Shaping a minibinder against TmoT

The target, response regulator protein TmoT from Pseudovibrio (possibly a single domain of it): MIYIVEDDVSVRDAIARMFESLDLSCAAFADGESFLADASPRLEDTVFVDLHLPGLAGSDLIEKVAALDEAPQIVAISGQPLWKITRELPKMNATPIVRKPLKEQDLLTYV

The starting binder, 63 residues long: SRRRRRRRRIRERQLRSLIANIAFLIQEIAEVSDPEEKAELIEVLGSLIEIYKKIFREWRALQ

This is the structural model for those sequences.
């Protein structure tokens, strides 16, 4: 299962359509709170998390998901350059980061 | 097992990401002149190195 947590409806829709066109099951969430409430990610799953989210910050969501007993693969999405998020890095449990603008091949690396 | 191979691949991706971030941070530390900012970045670097050691041990244990 592929999960996407992204507040921008256009980005969320574009990513979901891309995975659907490849016959990959995808569930999309607008914020971390709805993801934590409704998703049950497992080791075989991949979770893409935008670092910029309303409410629960993306880095905090990553920390919570990484703490699961059978934590999935987590990939961060950033619209900001690395130097702007340097102080967040220890908290992110070494999560790989994909920079915006998103390319299909960068997302498919993790699926 | 399939699950162990997946956990191992996840660790490999994490290690690769850490190496890239550590390399970037070393360059940033060399270019920053403000002593307080430089000290903060050195602390972040130390944290990333400890995380690398932890994940490397976990990766080895999954062989």
């Amino acid at each position: 299962m592929i999960y996407i947590v992204e507040d921008d409806v256009s980005v969320r829709d574009a990513i979901a359509r891309m995975f659907e066109s490849l016959d990959l099951s995808c569930a999309a969430f607008a914020d971390g709170e709805s993801f934590l409430a409704d998703a049950s990610p497992r080791l075989e799953d991949t979770v893409f998390v935008d670092l910029h989210l309303p409410g629960l910050a993306g880095s905090d969501l990553i920390e919570k998901v990484a703490a699961l007993d059978e934590a999935p693969q987590i990939v961060a999405i950033s619209g900001q350059p690395l130097w702007k998020i340097t102080r967040e890095l220890p908290k992110m449990n070494a999560t790989p980061i994909v920079r915006k603008p998103l390319k299909e091949q960068d997302l498919l690396t993790y699926v | 097992s399939r699950r162990r191979r997946r956990r191992r691949r996840i660790r490999e991706r994490q290690l690769r990401s850490l190496i890239a971030n550590i390399a970037f941070l070393i360059q940033e530390i060399a270019e920053v002149s403000d002593p307080e900012e430089k000290a903060e970045l050195i602390e972040v670097l130390g944290s990333l190195i400890e995380i690398y050691k932890k994940i490397f041990r976990e990766w080895r244990a999954l062989q």

The binder lays two helices across the target. Helix 1 begins with arginines beside the target's Leu43 to Thr46 and Glu70, passes Gln73, Tyr110 and Pro96, and reaches Leu82 and Trp83. Helix 2 lies along the target's Thr86, Arg87, Leu89 and Pro90, close to the loop carrying Asn93 and Ala94.

Every structure and outcome here is a computed prediction, with no binding measured. Each variant is built on the running best, initially the starting binder, and compared with it. Mutations always refer to the binder.

Q: Does R3L+E37D+L48A hurt or help binding to the target?

A: It is predicted to hurt badly. Leu3 still meets target Leu43 but cannot keep arginine's salt bridge to Glu70, while Asp37 gains one to target Arg87. Ala48 touches target Asn93 and gives up leucine's hold on Leu89 and Pro90. That lost hydrophobic cover may matter, though no mutation is isolated.

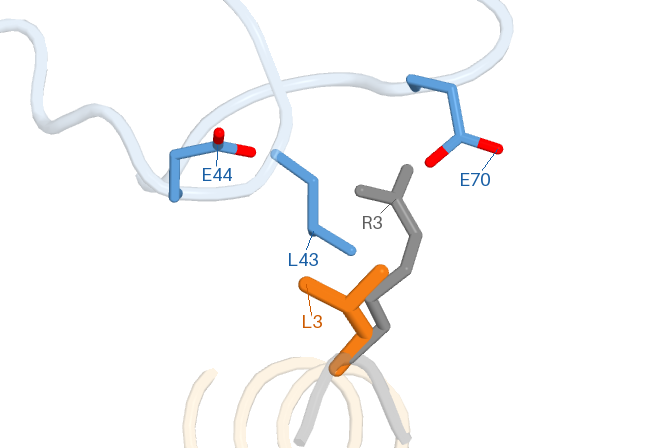
R3L beside target Leu43, Glu44 and Glu70, with the old side chain gray, the new one orange and target residues blue. The close-ups each come from a single predicted structure, whose polar contacts are dashed; only those that persist from model to model count as bonds in the text.

Q: Is L25N+L41H a neutral change as far as binding goes?

A: No, it is predicted to be detrimental. Both leucines only graze the target near Thr86. Asn25 remains marginal and His41 settles against Thr86, while binder Val44 loses target Arg87. Polar replacements may weaken the binder's own helix packing.

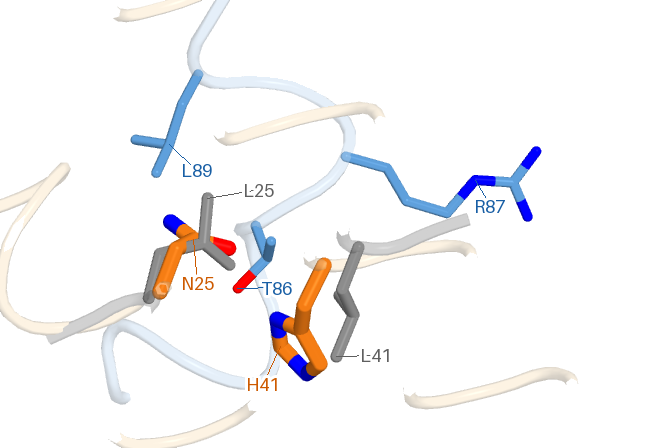
L41H and L25N near target Thr86, Arg87 and Leu89.

Q: What binding outcome is expected for R3P+I10R relative to the running best?

A: Likely much impaired, and the model cannot place the binder reliably. Proline removes the salt bridge to target Glu70 and may disturb the helix. Arg10 puts a long, charged chain where isoleucine rests against target Gln73.

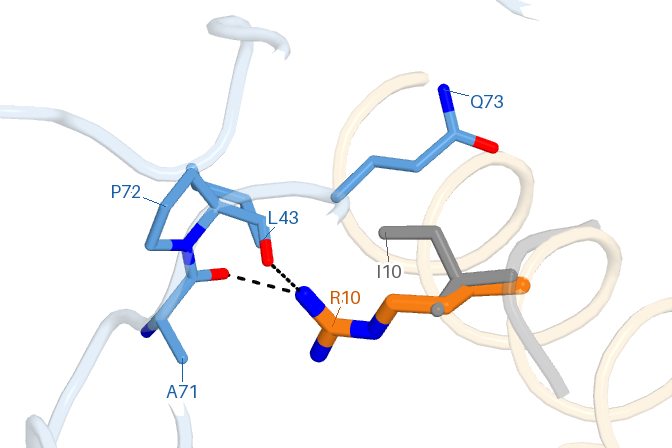
I10R among target Leu43, Ala71, Pro72 and Gln73.

Q: If the N21K+E28F variant were built, would it beat the running best at binding?

A: Most likely yes, by prediction, and it becomes the running best. Asn21 touches target Leu82 and Leu89; Lys21 lies along Leu89 and Ile97 and hydrogen-bonds to the Thr95 backbone. Lysine plausibly suits this spot because its carbon stem covers nonpolar residues while its amine reaches a carbonyl. Phe28 rests on target Trp83 and Thr86, which glutamate hardly reaches. Either mutation, or both, could supply the gain.

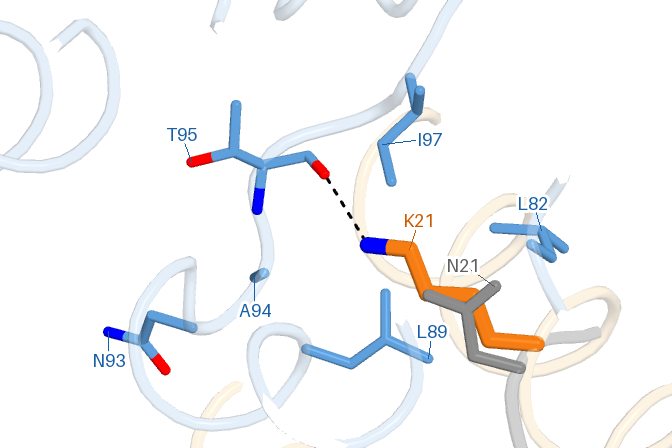
N21K with target Leu82, Leu89, Thr95 and Ile97.

Q: With R7K+S17A, does binding to the target drop?

A: Yes, it is predicted to drop sharply. Yet Lys7 keeps arginine's contact with target Leu43 and salt bridge to Glu70, and Ala17 sits on target Pro96 as serine does. Binder Ile51 loses target Ala94, but the contacts do not explain so large a fall.

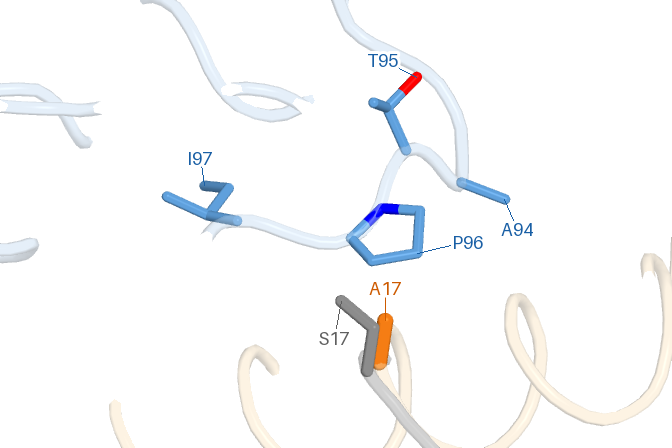
S17A beside target Ala94, Thr95, Pro96 and Ile97.

Q: Does L18I+L41A+L48I help binding or hurt it?

A: It hurts, the model predicts. Ile18 keeps target Ala94, Ala41 trades Thr86 for Trp83, and Ile48 leaves Leu89 for Thr86 and Asn93. Binder Lys21 also slips off target Leu89, so uncovering that hydrophobic side chain may be the cost.

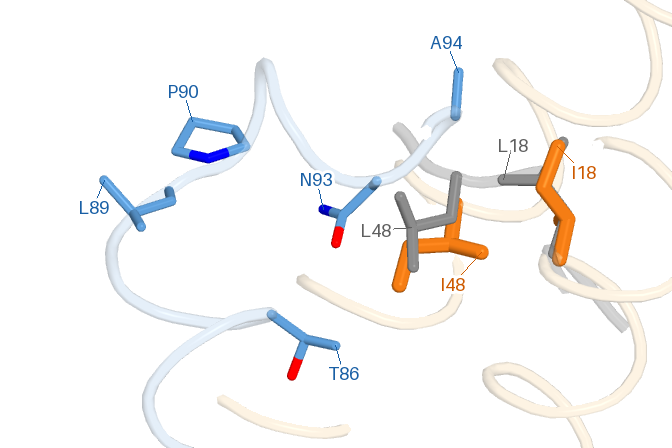
L48I and L18I near target Thr86, Leu89, Asn93 and Ala94.

Q: Is R6N+R7L+R13F neutral for binding?

A: No, it is predicted to be strongly detrimental. Arg6 hydrogen-bonds to target Thr46 and the backbone of Leu43, Glu44 and Asp45, whereas the shorter Asn6 merely touches Leu43. Leu7 forfeits the salt bridge to target Glu70. Phe13 exchanges hydrogen bonds to target Gln73 and Thr109 for packing against Thr109 and Tyr110. Losing the polar anchor at positions 6 and 7 is a plausible cause.

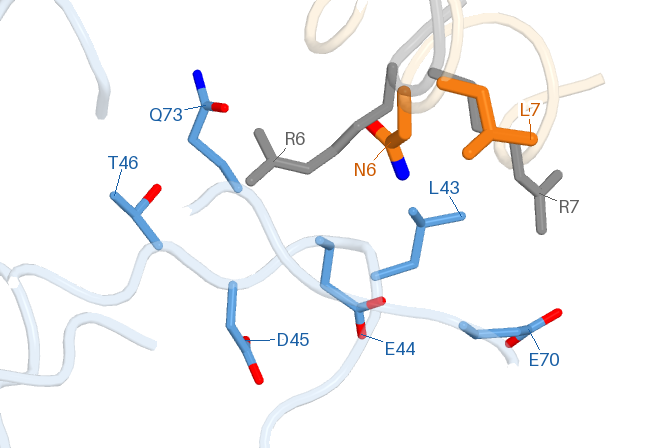
R6N and R7L facing target Leu43, Glu44, Asp45, Thr46 and Glu70.

Q: How is R13F+S17A+I51T expected to bind relative to the running best?

A: Likely better, and these mutations are carried forward. Phe13 replaces arginine's hydrogen bonds with a ring against target Thr109 and Tyr110, and Ala17 stays on Pro96. Thr51 gives up isoleucine's contact with target Ala94 but hydrogen-bonds to Asn93, a natural partner for a hydroxyl. Binder Lys21 adds bonds to the target backbone at Met92 and Asn93.

The credit cannot be divided. Still, R13F and S17A appear in earlier losing variants, so suspicion there shifts toward positions 6 and 7.

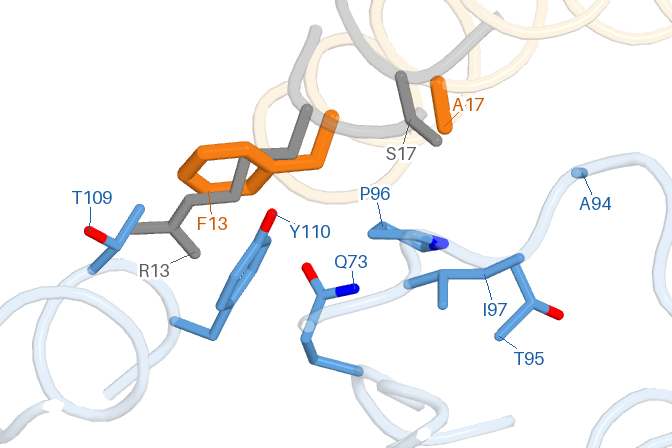
R13F and S17A with target Gln73, Pro96, Thr109 and Tyr110.

Q: Would an L18I+V32E variant outdo the running best at binding?

A: Probably not; they are predicted to be about even, so the running best stands. Ile18 retains target Ala94 but not Asn93, and loop position 32 has no lasting target contact as either valine or glutamate. A residue of leucine's size appears tolerable at 18.

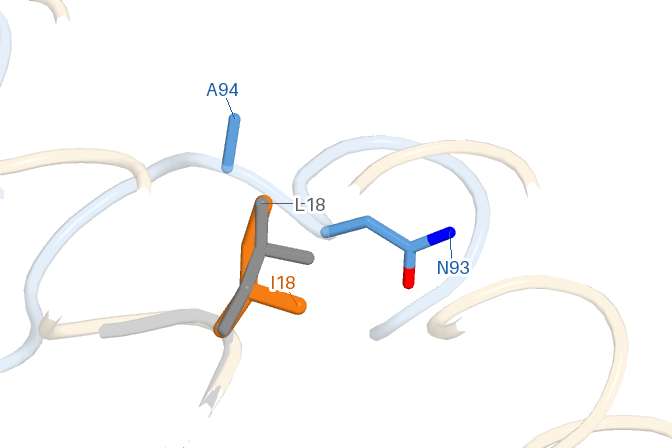
L18I next to target Asn93 and Ala94.

Q: Does binding fall with L18F+I55R?

A: Yes, steeply in the prediction, and no dependable arrangement of the complex emerges. Leu18 nestles against target Asn93 and Ala94, and Ile55 just brushes Ala94. Larger side chains may crowd this loop.

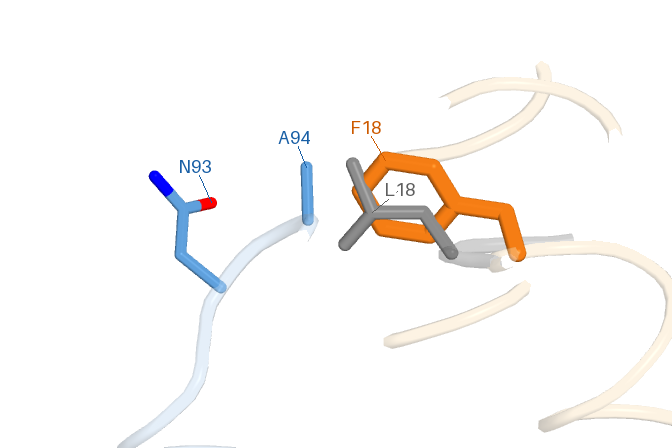
L18F at target Asn93 and Ala94.

Q: Is binding hurt or helped by R3K+L18M?

A: Hurt considerably, according to the model. Lys3 preserves arginine's contacts with target Leu43 and Glu70. Met18 keeps target Ala94 but loses Asn93, and backbone hydrogen bonds fade between binder Lys21 and target Met92 and between binder Ser47 and target Asn93. Since Ile18 also loses Asn93 without apparent harm, the wider loosening around the loop seems the likelier cause.

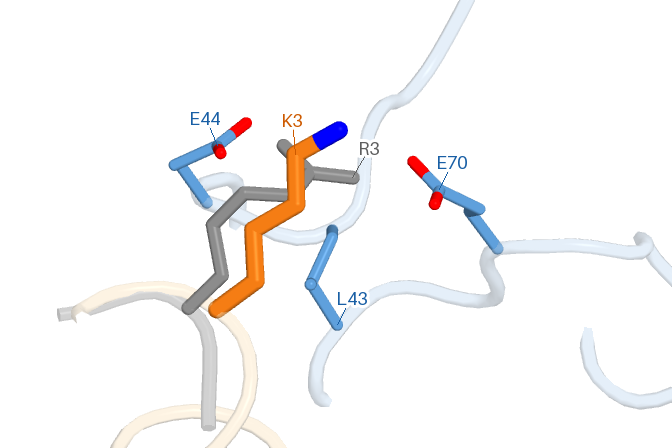
R3K beside target Leu43, Glu44 and Glu70.

Q: Does I10A+L18M+F28I leave binding unchanged?

A: No, the predicted damage is large, and the binder's placement becomes uncertain. The replaced residues contact target Gln73, the Asn93 loop and Trp83 respectively, so helix 1 may lose support along much of its length.

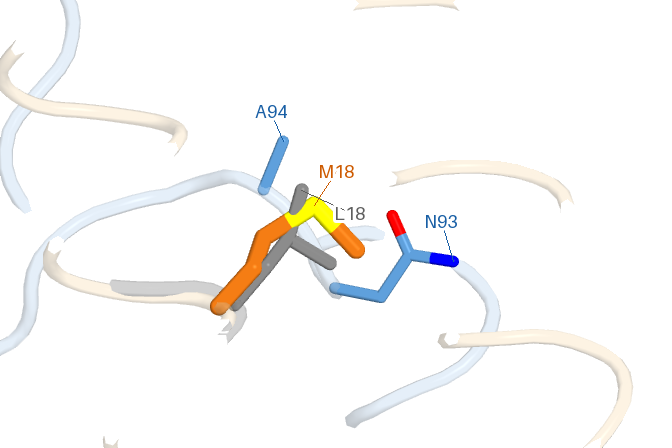
L18M near target Asn93 and Ala94.

Q: What is the expected effect of K21F+L25V+E40M on binding?

A: Likely severe impairment, with no trustworthy modelled complex. Phenylalanine cannot supply Lys21's hydrogen bonds to the target backbone, and methionine cannot replace Glu40's salt bridge to target Arg87. Leu25 only skims target Thr86, so the polar losses are the more obvious suspects.

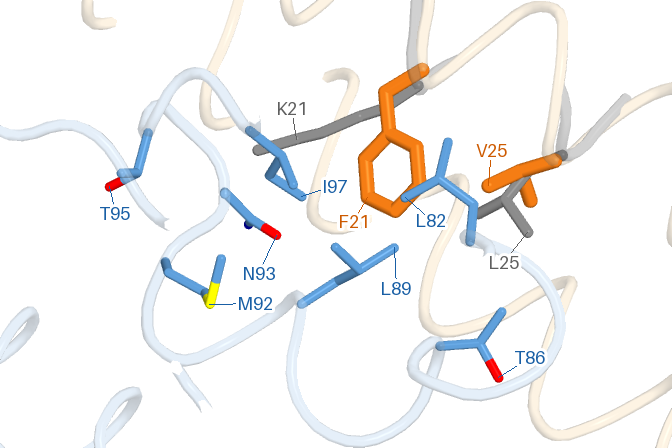
K21F and L25V laid onto the running best's pose, near target Thr86, Leu89, Met92, Asn93 and Thr95.

Q: If built, would F24G+V44H+I55G bind better than the running best?

A: Probably not; it is predicted to fall far short, without settling into a credible position. Gly24 removes the ring that covers target Leu82 and Trp83, and His44 puts a larger, polar group where valine meets Leu89 and Pro90. Glycines at 24 and 55 may also destabilize the helices.

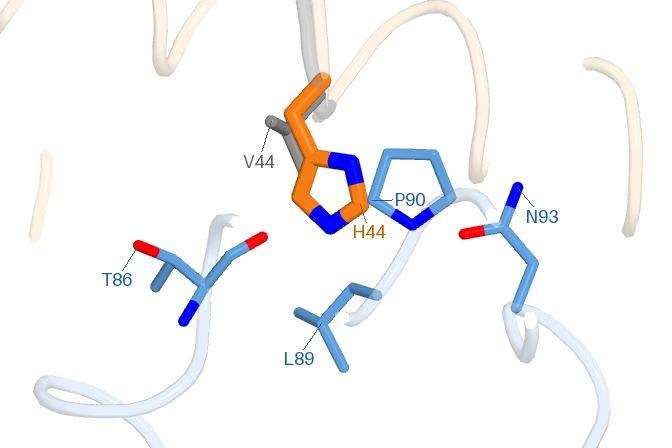
V44H laid onto the running best's pose, among target Thr86, Leu89, Pro90 and Asn93.

Q: Does R3A+L25M make binding drop?

A: No, predicted binding holds steady, and the running best is retained. Ala3 loses the salt bridge to target Glu70 and scarcely reaches Leu43, while Met25 and binder Phe28 close onto target Thr86. Unless those gains mask a loss, Arg3 is dispensable, which points to the accompanying mutations in earlier variants at this position.

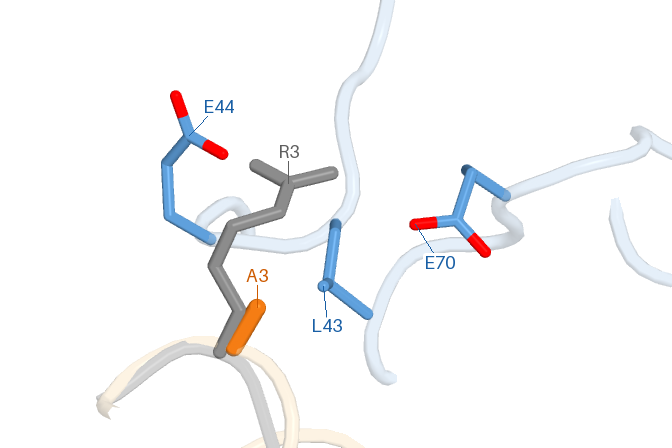
R3A beside target Leu43, Glu44 and Glu70.

Q: Does R7L+L25H+L48F hurt binding or help it?

A: The prediction is that it hurts. Leu7 keeps target Leu43 but drops the Glu70 salt bridge. His25 gains a hydrogen bond to target Thr86, and Phe48 adds Leu89 to leucine's contact with Asn93. However, binder Lys21 and Val44 both lose target Leu89, so the ring may displace existing contacts.

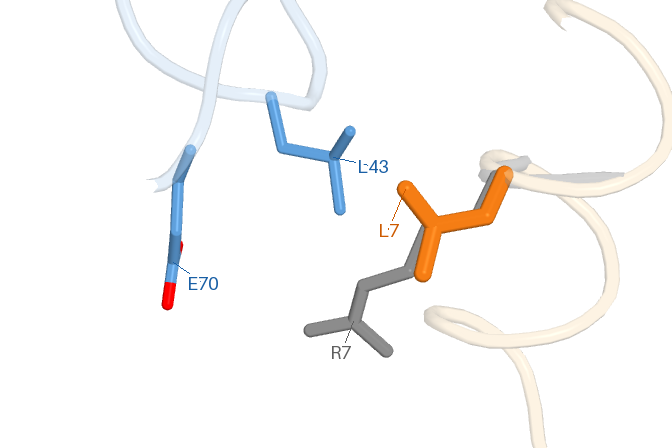
R7L with target Leu43 and Glu70.

Q: Is F28L+L48S a neutral change for binding?

A: No, it is predicted to be very detrimental. Leu28 only grazes target Trp83, where phenylalanine offers a broad aromatic face. Ser48 hydrogen-bonds to target Asn93, but binder Lys21 loses Leu89 and its bonds to the Met92 and Asn93 backbone. New polar contacts seem not to repay the lost packing.

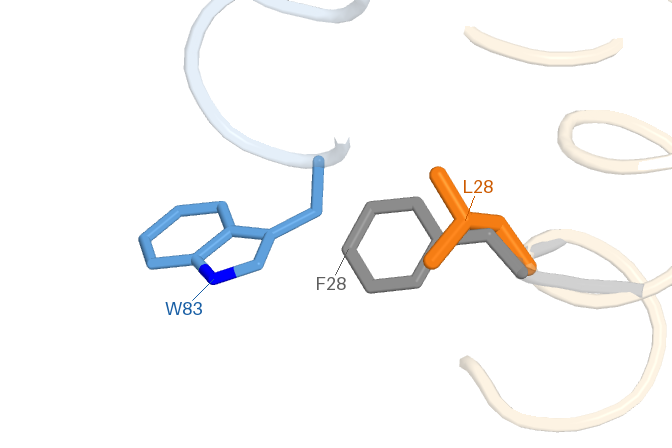
F28L next to target Trp83.

Q: What binding is expected from F13V+L18F relative to the running best?

A: Likely much weaker. Val13 keeps target Tyr110 but swaps Thr109 for Pro96. Phe18 touches the same target residues as leucine, yet binder Lys21 and Ser47 lose backbone hydrogen bonds with target Asn93. This again suggests crowding at the loop, although the smaller residue at 13 may contribute.

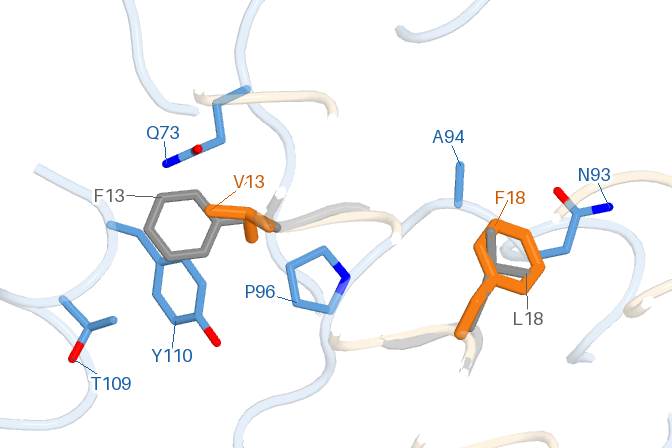
F13V and L18F with target Asn93, Ala94, Pro96, Thr109 and Tyr110.

The best design overall carries R13F+S17A+N21K+E28F+I51T. It has a confidently modelled interface and is predicted to bind far better than the start.

Its sequence: SRRRRRRRRIREFQLRALIAKIAFLIQFIAEVSDPEEKAELIEVLGSLIETYKKIFREWRALQ

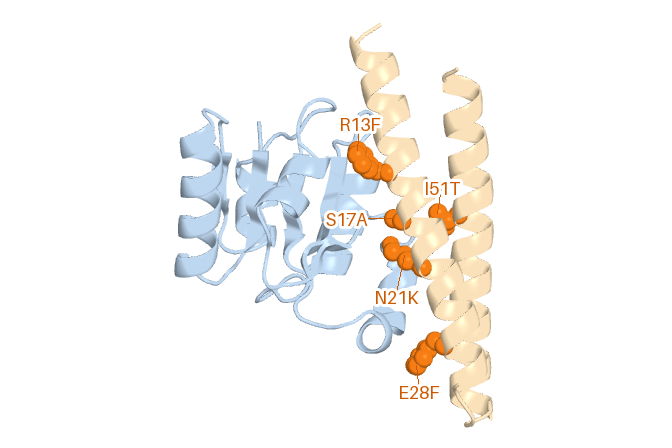
The whole final complex, with the target pale blue, the binder pale orange and side chains that differ from the start as orange spheres.

The predictions favor a binder anchored by Arg6 on the target's Leu43 to Thr46 loop and Arg7 at Glu70, with Ile10 against Gln73. They favor aromatic rings at binder position 13 for target Tyr110 and at 24 and 28 for Trp83, and a small residue at 17 over Pro96. Around the target's Met92 to Thr95 loop they favor Lys21 reaching the backbone, Thr51 bonding to Asn93, and leucine or isoleucine at 18. On helix 2, the preferred design keeps Glu40 by target Arg87, Val44 on Leu89 and Pro90, and leucines at 41 and 48.

Binder positions 3 and 32 look more forgiving. The predictions disfavor replacing Arg6, Arg7, Ile10, Lys21 or Leu48, shrinking the aromatic rings, putting phenylalanine or methionine at 18, and adding glycine or proline to the helices. Since every variant combines mutations, each of these preferences remains an inference.